# Side-chain replacements in an antibody Fv against a nucleoid-associated protein

An arginine on a helix, one turn from a histidine, is the most distinctive residue of this site on a nucleoid-associated protein from Actinomycetes. All structures and binding outcomes here are computed predictions, not laboratory measurements.

Target: MAHENEMQDFMRQAQEITAQMRAASEQMARHEVVGTAADGAVRVAMTPTGDVSSVRIESRAVDLDDLPRLERHVAQAVQNALDNVRGVAEQLMRPLTDGLSRLGEE

Starting design: VH: EVQLVQSGAEVKKPGSSVKVSCKASGGTDDDYSISWVRQAPGQGLEWMGGIYPGFGSTNYAQKFQGRVTITADESTSTAYMELSSLRSEDTAVYYCARIDEDAGYDAFDSWGQGTLVTVSS VL: NFMLTQPHSVSESPGKTVTISCTRSSGNILALIVYWYQQRPGSAPTTVIYRNIHRPSGVPDRFSGSIDSSSNSASLTISGLKTEDEADYYCQSYDDSLRVHVFGGGTKLTVL

In silico complex, binder last:
């Protein structure tokens, strides 16, 4: 009796975490995040799951006598997009982290 | 590390113009942008516009389009904001703020001390 | 072409936790990169959170940032409140299609 009630509570909480994981995955797949640099002249778009959707470089960001500057701006835009992706992923996973902690307490 | 020093407080009459300067020192590179942000007494921060001197490009908030002009003189590391046709509601503290376009840290990372512009008759 | 809406004021006792929201009026908050600034009276703003969740060097770890897609908002959370945290707080982001910066209306934090 008491053992069966503990198992039912565990399974219910596990089912809730599974539903939250599915919802987070669906939100990640639907969103496109953008990182920019050089006053918006360099843009990188990607999904929270890590797929790069596009890179756009405006001609004003290109100086053939200073390609290292463009290279720095591209790296900055990629890093900004990745930081936005990390923030989205961490926010969507927070309910799962809290749920897992509650299971460990029980 | 980068310091922004602005020109001093000004008292202006309605209908006149004001030009505020913002001089940068201590920087290690030239790839930056400067924005102008104002704050009326007891109010929040309001972005007015900015300049990216490396491209010579400017952008302005719609509210200020046609009244504000932002320029930069790279030889003196100084940016300027000129606001014309002043009204009493333009009374505010005007800040310049800098983004280091080369850093992986792209917030407004340096702010000037602010310039109080008072518009009264 | 979006606005960032913040509560006008929040208050809490020393040692407690507050959360300041920053709600995007149109479009998805997940498409923005959000920054948070602290402004004490008579002073220029300083950065407390950049790129949604990161703290600059020198900012205590009791300051944290988060994003909530269900409420379409970003949040600044300050735990272990101290009296020196009493200040105005602004969220800010960038509209890359218009190339303009957008500030929230600001939140006055009072520590009783």
């Amino acid at each position: 009796m008491a053992h069966e009630n503990e198992m039912q509570d565990f399974m219910r909480q596990a089912q809730e975490i599974t539903a939250q994981m599915r919802a987070a995955s669906e939100q990640m797949a639907r969103h496109e995040v953008v990182g920019t640099a050089a006053d918006g002249a360099v843009r990188v778009a990607m999904t929270p799951t890590g797929d790069v959707s596009s890179v756009r470089i405006e001609s004003r960001a290109v100086d053939l006598d200073d390609l290292p500057r463009l290279e720095r701006h591209v790296a900055q835009a990629v890093q900004n997009a990745l930081d936005n992706v990390r923030g989205v992923a961490e926010q969507l996973m927070r309910p799962l982290t809290d749920g897992l902690s509650r299971l460990g307490e029980e | 590390e980068v310091q922004l020093v602005q020109s001093g407080a000004e008292v202006k009459k309605p209908g006149s113009s004001v030009k505020v300067s913002c001089k940068a020192s201590g920087g290690t590179d030239d790839d930056y942008s400067i924005s102008w942000v104002r704050q009326a007494p007891g109010q929040g921060l309001e972005w007015m516009g900015g300049i990216y001197p490396g491209f010579g490009s400017t952008n302005y908030a719609q509210k200020f389009q046609g009244r504000v002009t932002i320029t930069a003189d790279e030889s003196t590391s100084t940016a300027y904001m000129e606001l014309s046709s002043l009204r009493s509601e333009d009374t505010a503290v005007y800040y310049c703020a800098r983004i280091d376009e080369d850093a992986g840290y792209d917030a407004f990372d340096s702010w000037g001390q602010g310039t109080l512009v008072t518009v009264s008759s | 072409n979006f606005m960032l809406t913040q509560p006008h004021s929040v208050s809490e006792s020393p040692g407690k936790t507050v959360t300041i929201s920053c709600t995007r009026s149109s479009g998805n908050i997940l498409a923005l990169i959000v920054y948070w600034y602290q402004q004490r009276p008579g002073s220029a703003p300083t950065t407390v959170i950049y790129r949604n969740i990161h703290r600059p060097s020198g900012v205590p770890d009791r300051f944290s940032g988060s994003i909530d897609s269900s409420s379409n908002s970003a949040s600044l959370t300050i735990s272990g409140l101290k009296t020196e945290d009493e200040a105005d707080y602004y969220c800010q982001s960038y509209d890359d299609s218009l190339r303009v910066h957008v500030f929230g209306g600001g939140t006055k934090l009072t520590v009783l």

The prefixes H: and L: mark the binder's heavy and light chains, and target residues have no prefix. Numbering is sequential along each chain. Each step is compared with the parent, the best design so far, which changes only where stated.

Step 1. The starting design has no reliable placement on the target, so its contacts are unknown. What does H:Gly54 to Trp, in CDR-H2, do? Result: The replacement is expected to help, and the variant becomes the parent. The indole lies against Asp63 and Arg69. A side chain here probably supplies contact that glycine cannot, or steadies the loop.

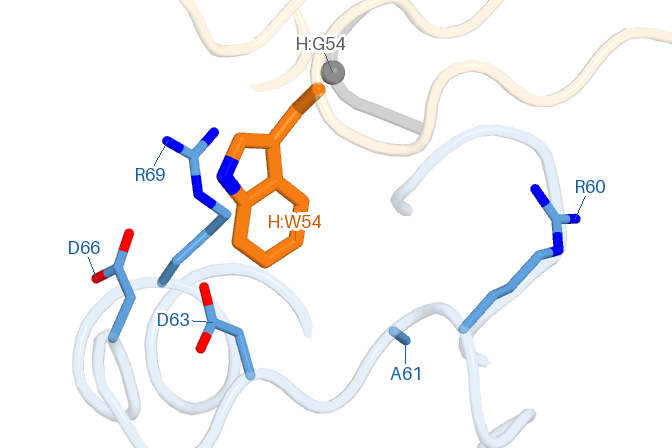
H:Gly54 to Trp, old side chain gray and new orange, with target residues Arg60, Ala61, Asp63, Asp66 and Arg69 in blue. Throughout, dashed lines are the polar contacts of just the one model drawn; some don't hold up in repeat predictions, and the text doesn't count them.

Step 2. H:Ala103, in CDR-H3, only grazes Gln76. How does H:Ala103 to Tyr fare? Result: It is expected to hurt. The binder can no longer be placed reliably, perhaps because there is too little room for the ring.

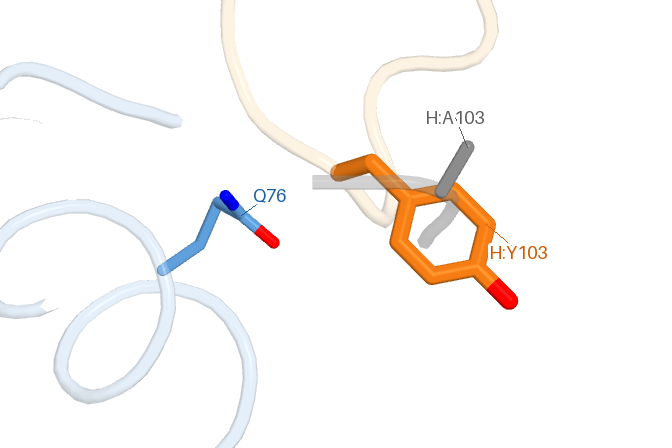
H:Ala103 to Tyr, with Gln76.

Step 3. H:Trp54 rests on Asp63 and Arg69. What follows from H:Trp54 to Phe? Result: Predicted binding is about the same. The smaller ring keeps Arg69 and gives up Asp63, which suggests that the latter contact is dispensable.

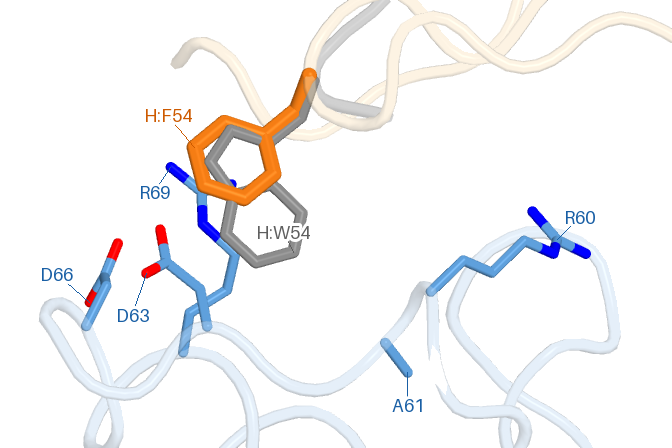
H:Trp54 to Phe, with Arg60, Ala61, Asp63, Asp66 and Arg69.

Step 4. L:Asn52, in CDR-L2, hydrogen-bonds to Asn84. What is the effect of L:Asn52 to Ile? Result: Little change is expected. Isoleucine packs against Asn84, and neighbouring L:Ile53 now meets Gly87. This packing may offset the lost bond, or the bond may be worth little.

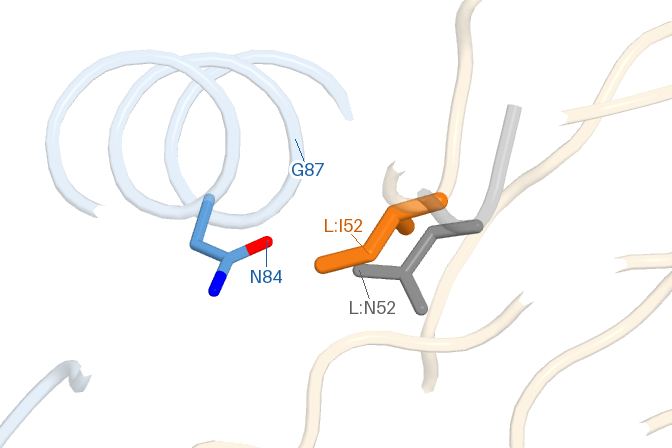
L:Asn52 to Ile, with Asn84 and Gly87.

Step 5. In the same loop, L:His54 leans on Asp83. What does L:His54 to Asn do? Result: The variant is expected to match the parent. The amide hydrogen-bonds to Asp83, while L:Ile53 reaches Arg86. Either way of meeting the aspartate seems adequate.

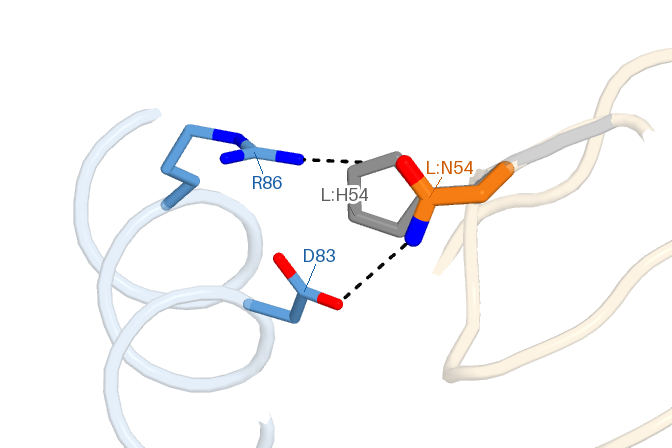
L:His54 to Asn, with Asp83 and Arg86, the parent overlaid on the variant's pose.

Step 6. H:Tyr52, in CDR-H2, lies against Ala38 and Asp39 and hydrogen-bonds to His73. How does H:Tyr52 to Asp compare? Result: A far weaker binder is expected, and no dependable pose emerges. The likely cause is the loss of the ring's packing, combined with a new negative charge beside Asp39.

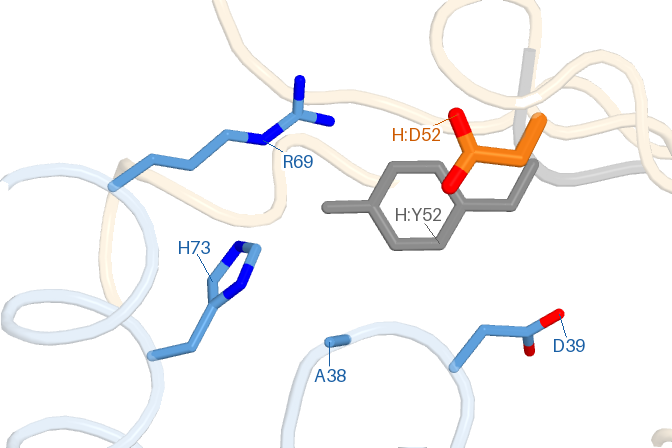
H:Tyr52 to Asp, with Ala38, Asp39, Arg69 and His73.

Step 7. H:Asp30, in CDR-H1, holds Arg69 through a salt bridge and a backbone hydrogen bond. What happens with H:Asp30 to Ser? Result: This is expected to hurt. The binder's placement becomes uncertain, possibly because neutral serine offers the arginine less attraction.

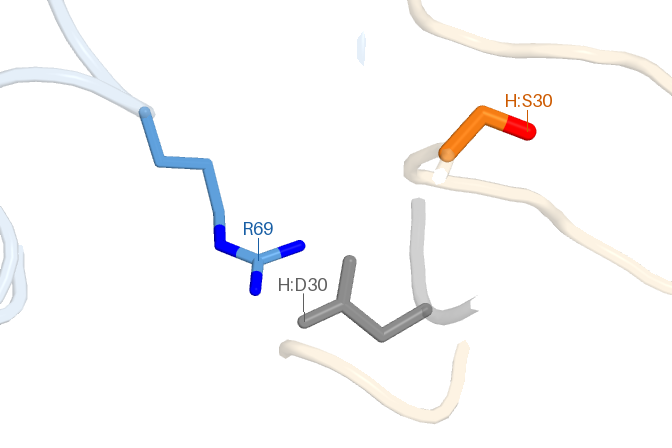
H:Asp30 to Ser, with Arg69, the variant overlaid on the parent's pose.

Step 8. The parent still has the hydrogen bond from L:Asn52 to Asn84. What about L:Asn52 to Thr? Result: It is expected neither to help nor to hurt. Threonine only brushes Asn84, so the bond appears to contribute little, in keeping with step 4.

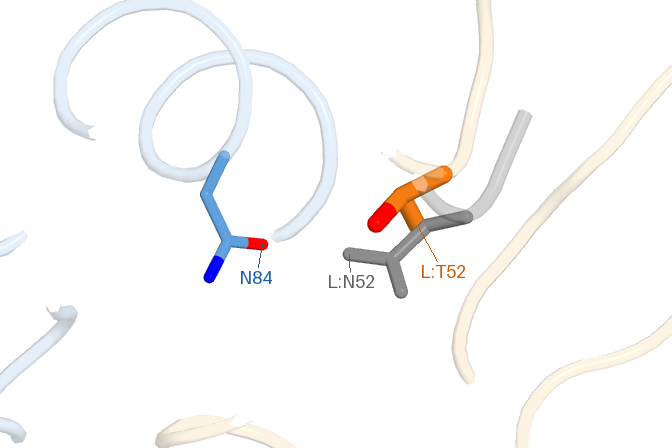
L:Asn52 to Thr, with Asn84.

Step 9. L:Ile53, in CDR-L2, makes no consistent contact with the target. What does L:Ile53 to Phe do? Result: The variant is expected to be a stronger binder and becomes the parent. The ring lies on Gly87, Val88 and Gln91, where glycine's lack of a side chain probably lets a flat group approach the helix. Elsewhere, H:Ser33 meets Asp39 and L:Ile33 meets Val34, while H:Glu101 nears the like-charged Asp39. H:Trp54 leaves Asp63 and H:Phe55 leaves Ala41, so the effect may not be purely local.

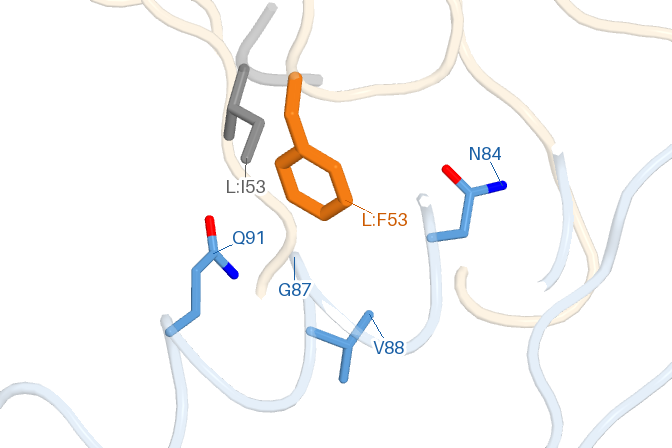
L:Ile53 to Phe, with Asn84, Gly87, Val88 and Gln91.

Step 10. L:Leu30, in CDR-L1, touches His31 and Val88. How does L:Leu30 to Gln fare? Result: No real difference is expected. Glutamine keeps only His31, and the hydrogen bonds from H:Asp106 to Asn80 and from L:Asn28 to His31 disappear. The lost contacts seem to be secondary.

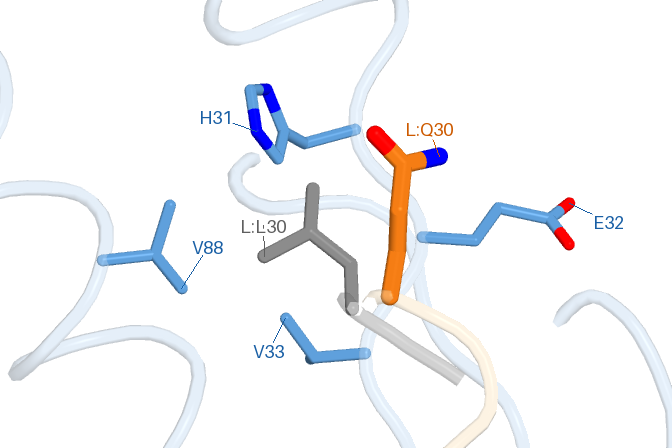
L:Leu30 to Gln, with His31, Glu32, Val33 and Val88.

Step 11. L:Phe53 covers Gly87, Val88 and Gln91. What follows from L:Phe53 to Ser? Result: A weaker binder is expected. Serine makes no lasting contact, probably being too small to cover this patch. The heavy chain's contacts also shift: H:Glu101 releases Ala38 and Asp39, for example, while H:Asn59 bonds to Asp39.

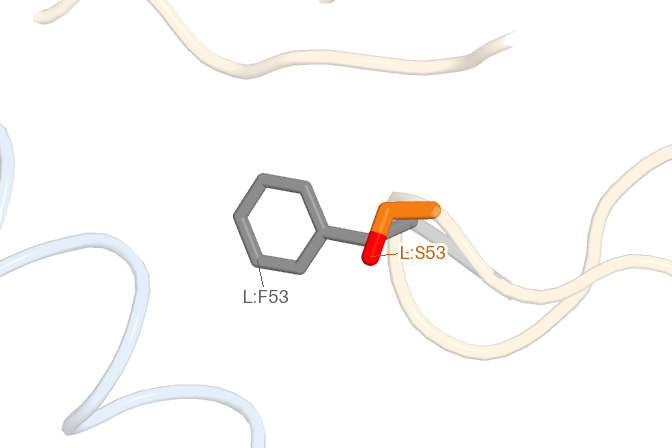
L:Phe53 to Ser, the parent overlaid on the variant's pose.

Step 12. L:Arg99, in CDR-L3, forms a salt bridge with Glu58 and sits near the like-charged Arg60. What is the effect of L:Arg99 to Lys? Result: It is expected to help and is carried forward. Lysine keeps the bridge and also packs against Glu58, so its compact charged tip may fit better among the target's arginines. The contacts explain this only partly: lysine now lies near Arg56, L:Asp96 nears Glu58, and H:Asp102 loses a salt bridge to Arg72, although a like-charge pairing of H:Glu101 with Asp39 is relieved.

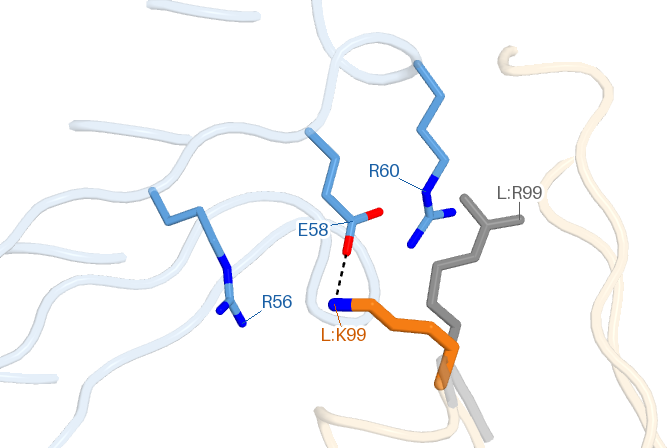
L:Arg99 to Lys, with Arg56, Glu58 and Arg60.

Step 13. In this parent, H:Trp54 rests on Asp66 and Arg69. What does H:Trp54 to Tyr do? Result: Binding is expected to stay about level. Tyrosine keeps the Arg69 packing and hydrogen-bonds to Asp63 and Asp66, while H:Asp106 loses its bond to Asn80. The new bonds may do little more than replace bonds to water.

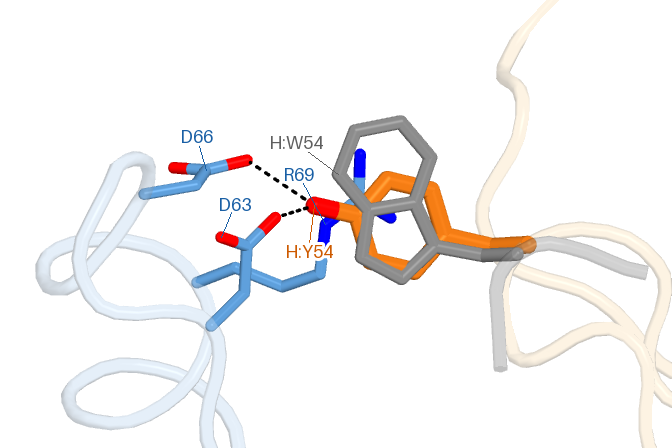
H:Trp54 to Tyr, with Asp63, Asp66 and Arg69.

Step 14. L:Phe53 still lies across Gly87, Val88 and Gln91. How does L:Phe53 to Leu compare? Result: It is expected to hurt greatly. Leucine merely skims Asp83, Arg86 and Gly87, and heavy-chain contacts rearrange around Ala38 and Asp39. With isoleucine and serine also falling short, the patch seems to favor a flat ring over hydrophobicity alone.

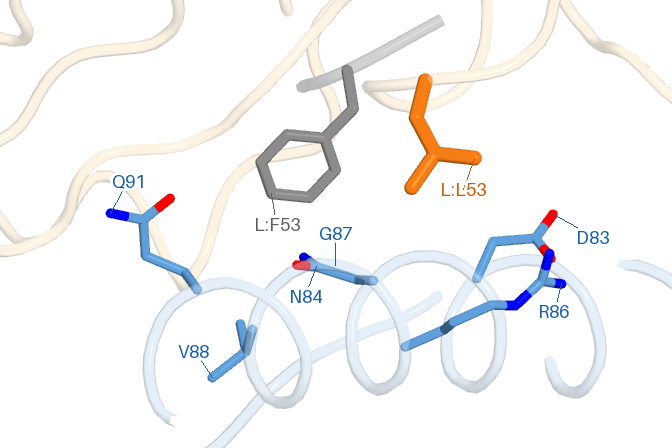
L:Phe53 to Leu, with Asp83, Asn84, Arg86, Gly87, Val88 and Gln91.

Step 15. H:Asp31, in CDR-H1, forms a salt bridge with Arg69 and meets His73 through packing and a hydrogen bond. What happens with H:Asp31 to Ile? Result: The variant is expected to be a much weaker binder. Isoleucine finds no stable partner. Although H:Asp106 gains a bond to Thr36, H:Asp30 loses its bridge to Arg69, H:Tyr52 leaves Ala38 and H:Trp54 leaves Asp66. The carboxylate probably anchors this whole region.

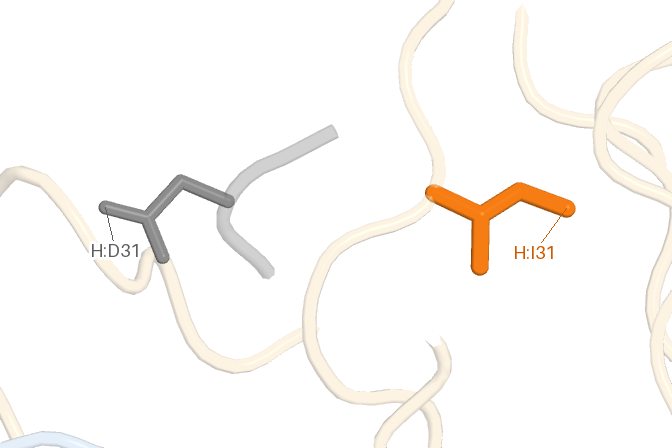
H:Asp31 to Ile, the parent overlaid on the variant's pose.

Step 16. H:Trp54 remains against Asp66 and Arg69. What follows from H:Trp54 to Ser? Result: Expected binding is essentially unchanged. Serine hydrogen-bonds to Arg69, H:Phe55 also meets that arginine, and H:Ser33 bonds to Asp39. Bulk therefore seems unnecessary here. The H:Asp30 salt bridge is lost too, so that bridge alone may not explain step 7.

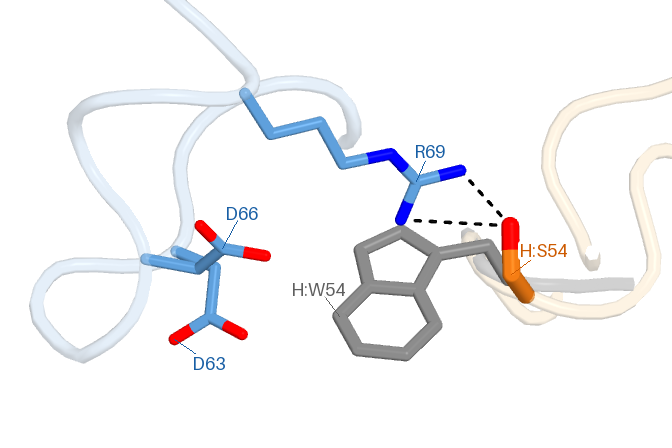
H:Trp54 to Ser, with Asp63, Asp66 and Arg69.

The best design is that of step 12, combining H:Gly54 to Trp, L:Ile53 to Phe and L:Arg99 to Lys. It is expected to be a far stronger binder than the start, and its interface is predicted with moderate confidence.

Final design: VH: EVQLVQSGAEVKKPGSSVKVSCKASGGTDDDYSISWVRQAPGQGLEWMGGIYPWFGSTNYAQKFQGRVTITADESTSTAYMELSSLRSEDTAVYYCARIDEDAGYDAFDSWGQGTLVTVSS VL: NFMLTQPHSVSESPGKTVTISCTRSSGNILALIVYWYQQRPGSAPTTVIYRNFHRPSGVPDRFSGSIDSSSNSASLTISGLKTEDEADYYCQSYDDSLKVHVFGGGTKLTVL

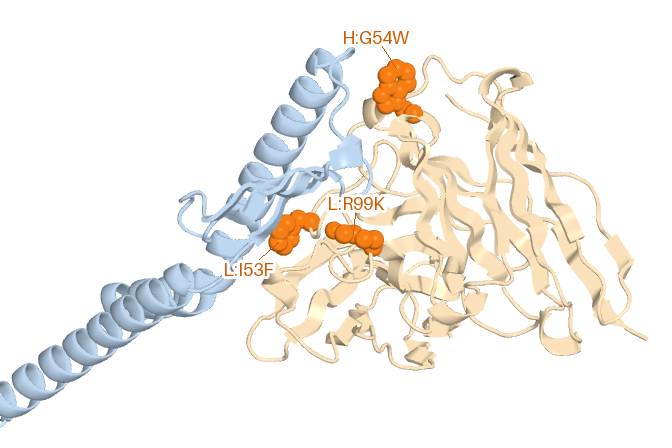
The final complex, target pale blue and binder pale orange, with side chains that differ from the start as orange spheres.

What does this target want? On the heavy chain, the predictions favor aspartates at H:30 and H:31 facing Arg69, the latter also engaging His73, and tyrosine at H:52 against Ala38 and Asp39. At H:54 they favor a side chain that reaches Arg69, with Trp, Phe, Tyr and Ser serving about equally. On the light chain, they favor phenylalanine at L:53 over the Gly87 patch, and lysine rather than arginine at L:99 beside Glu58. L:30, L:52 and L:54 tolerate the replacements tried.

The predictions argue against removing either CDR-H1 aspartate that meets Arg69, placing an acid at H:52, leaving glycine at H:54, enlarging H:103 to tyrosine, or using a small or aliphatic side chain at L:53.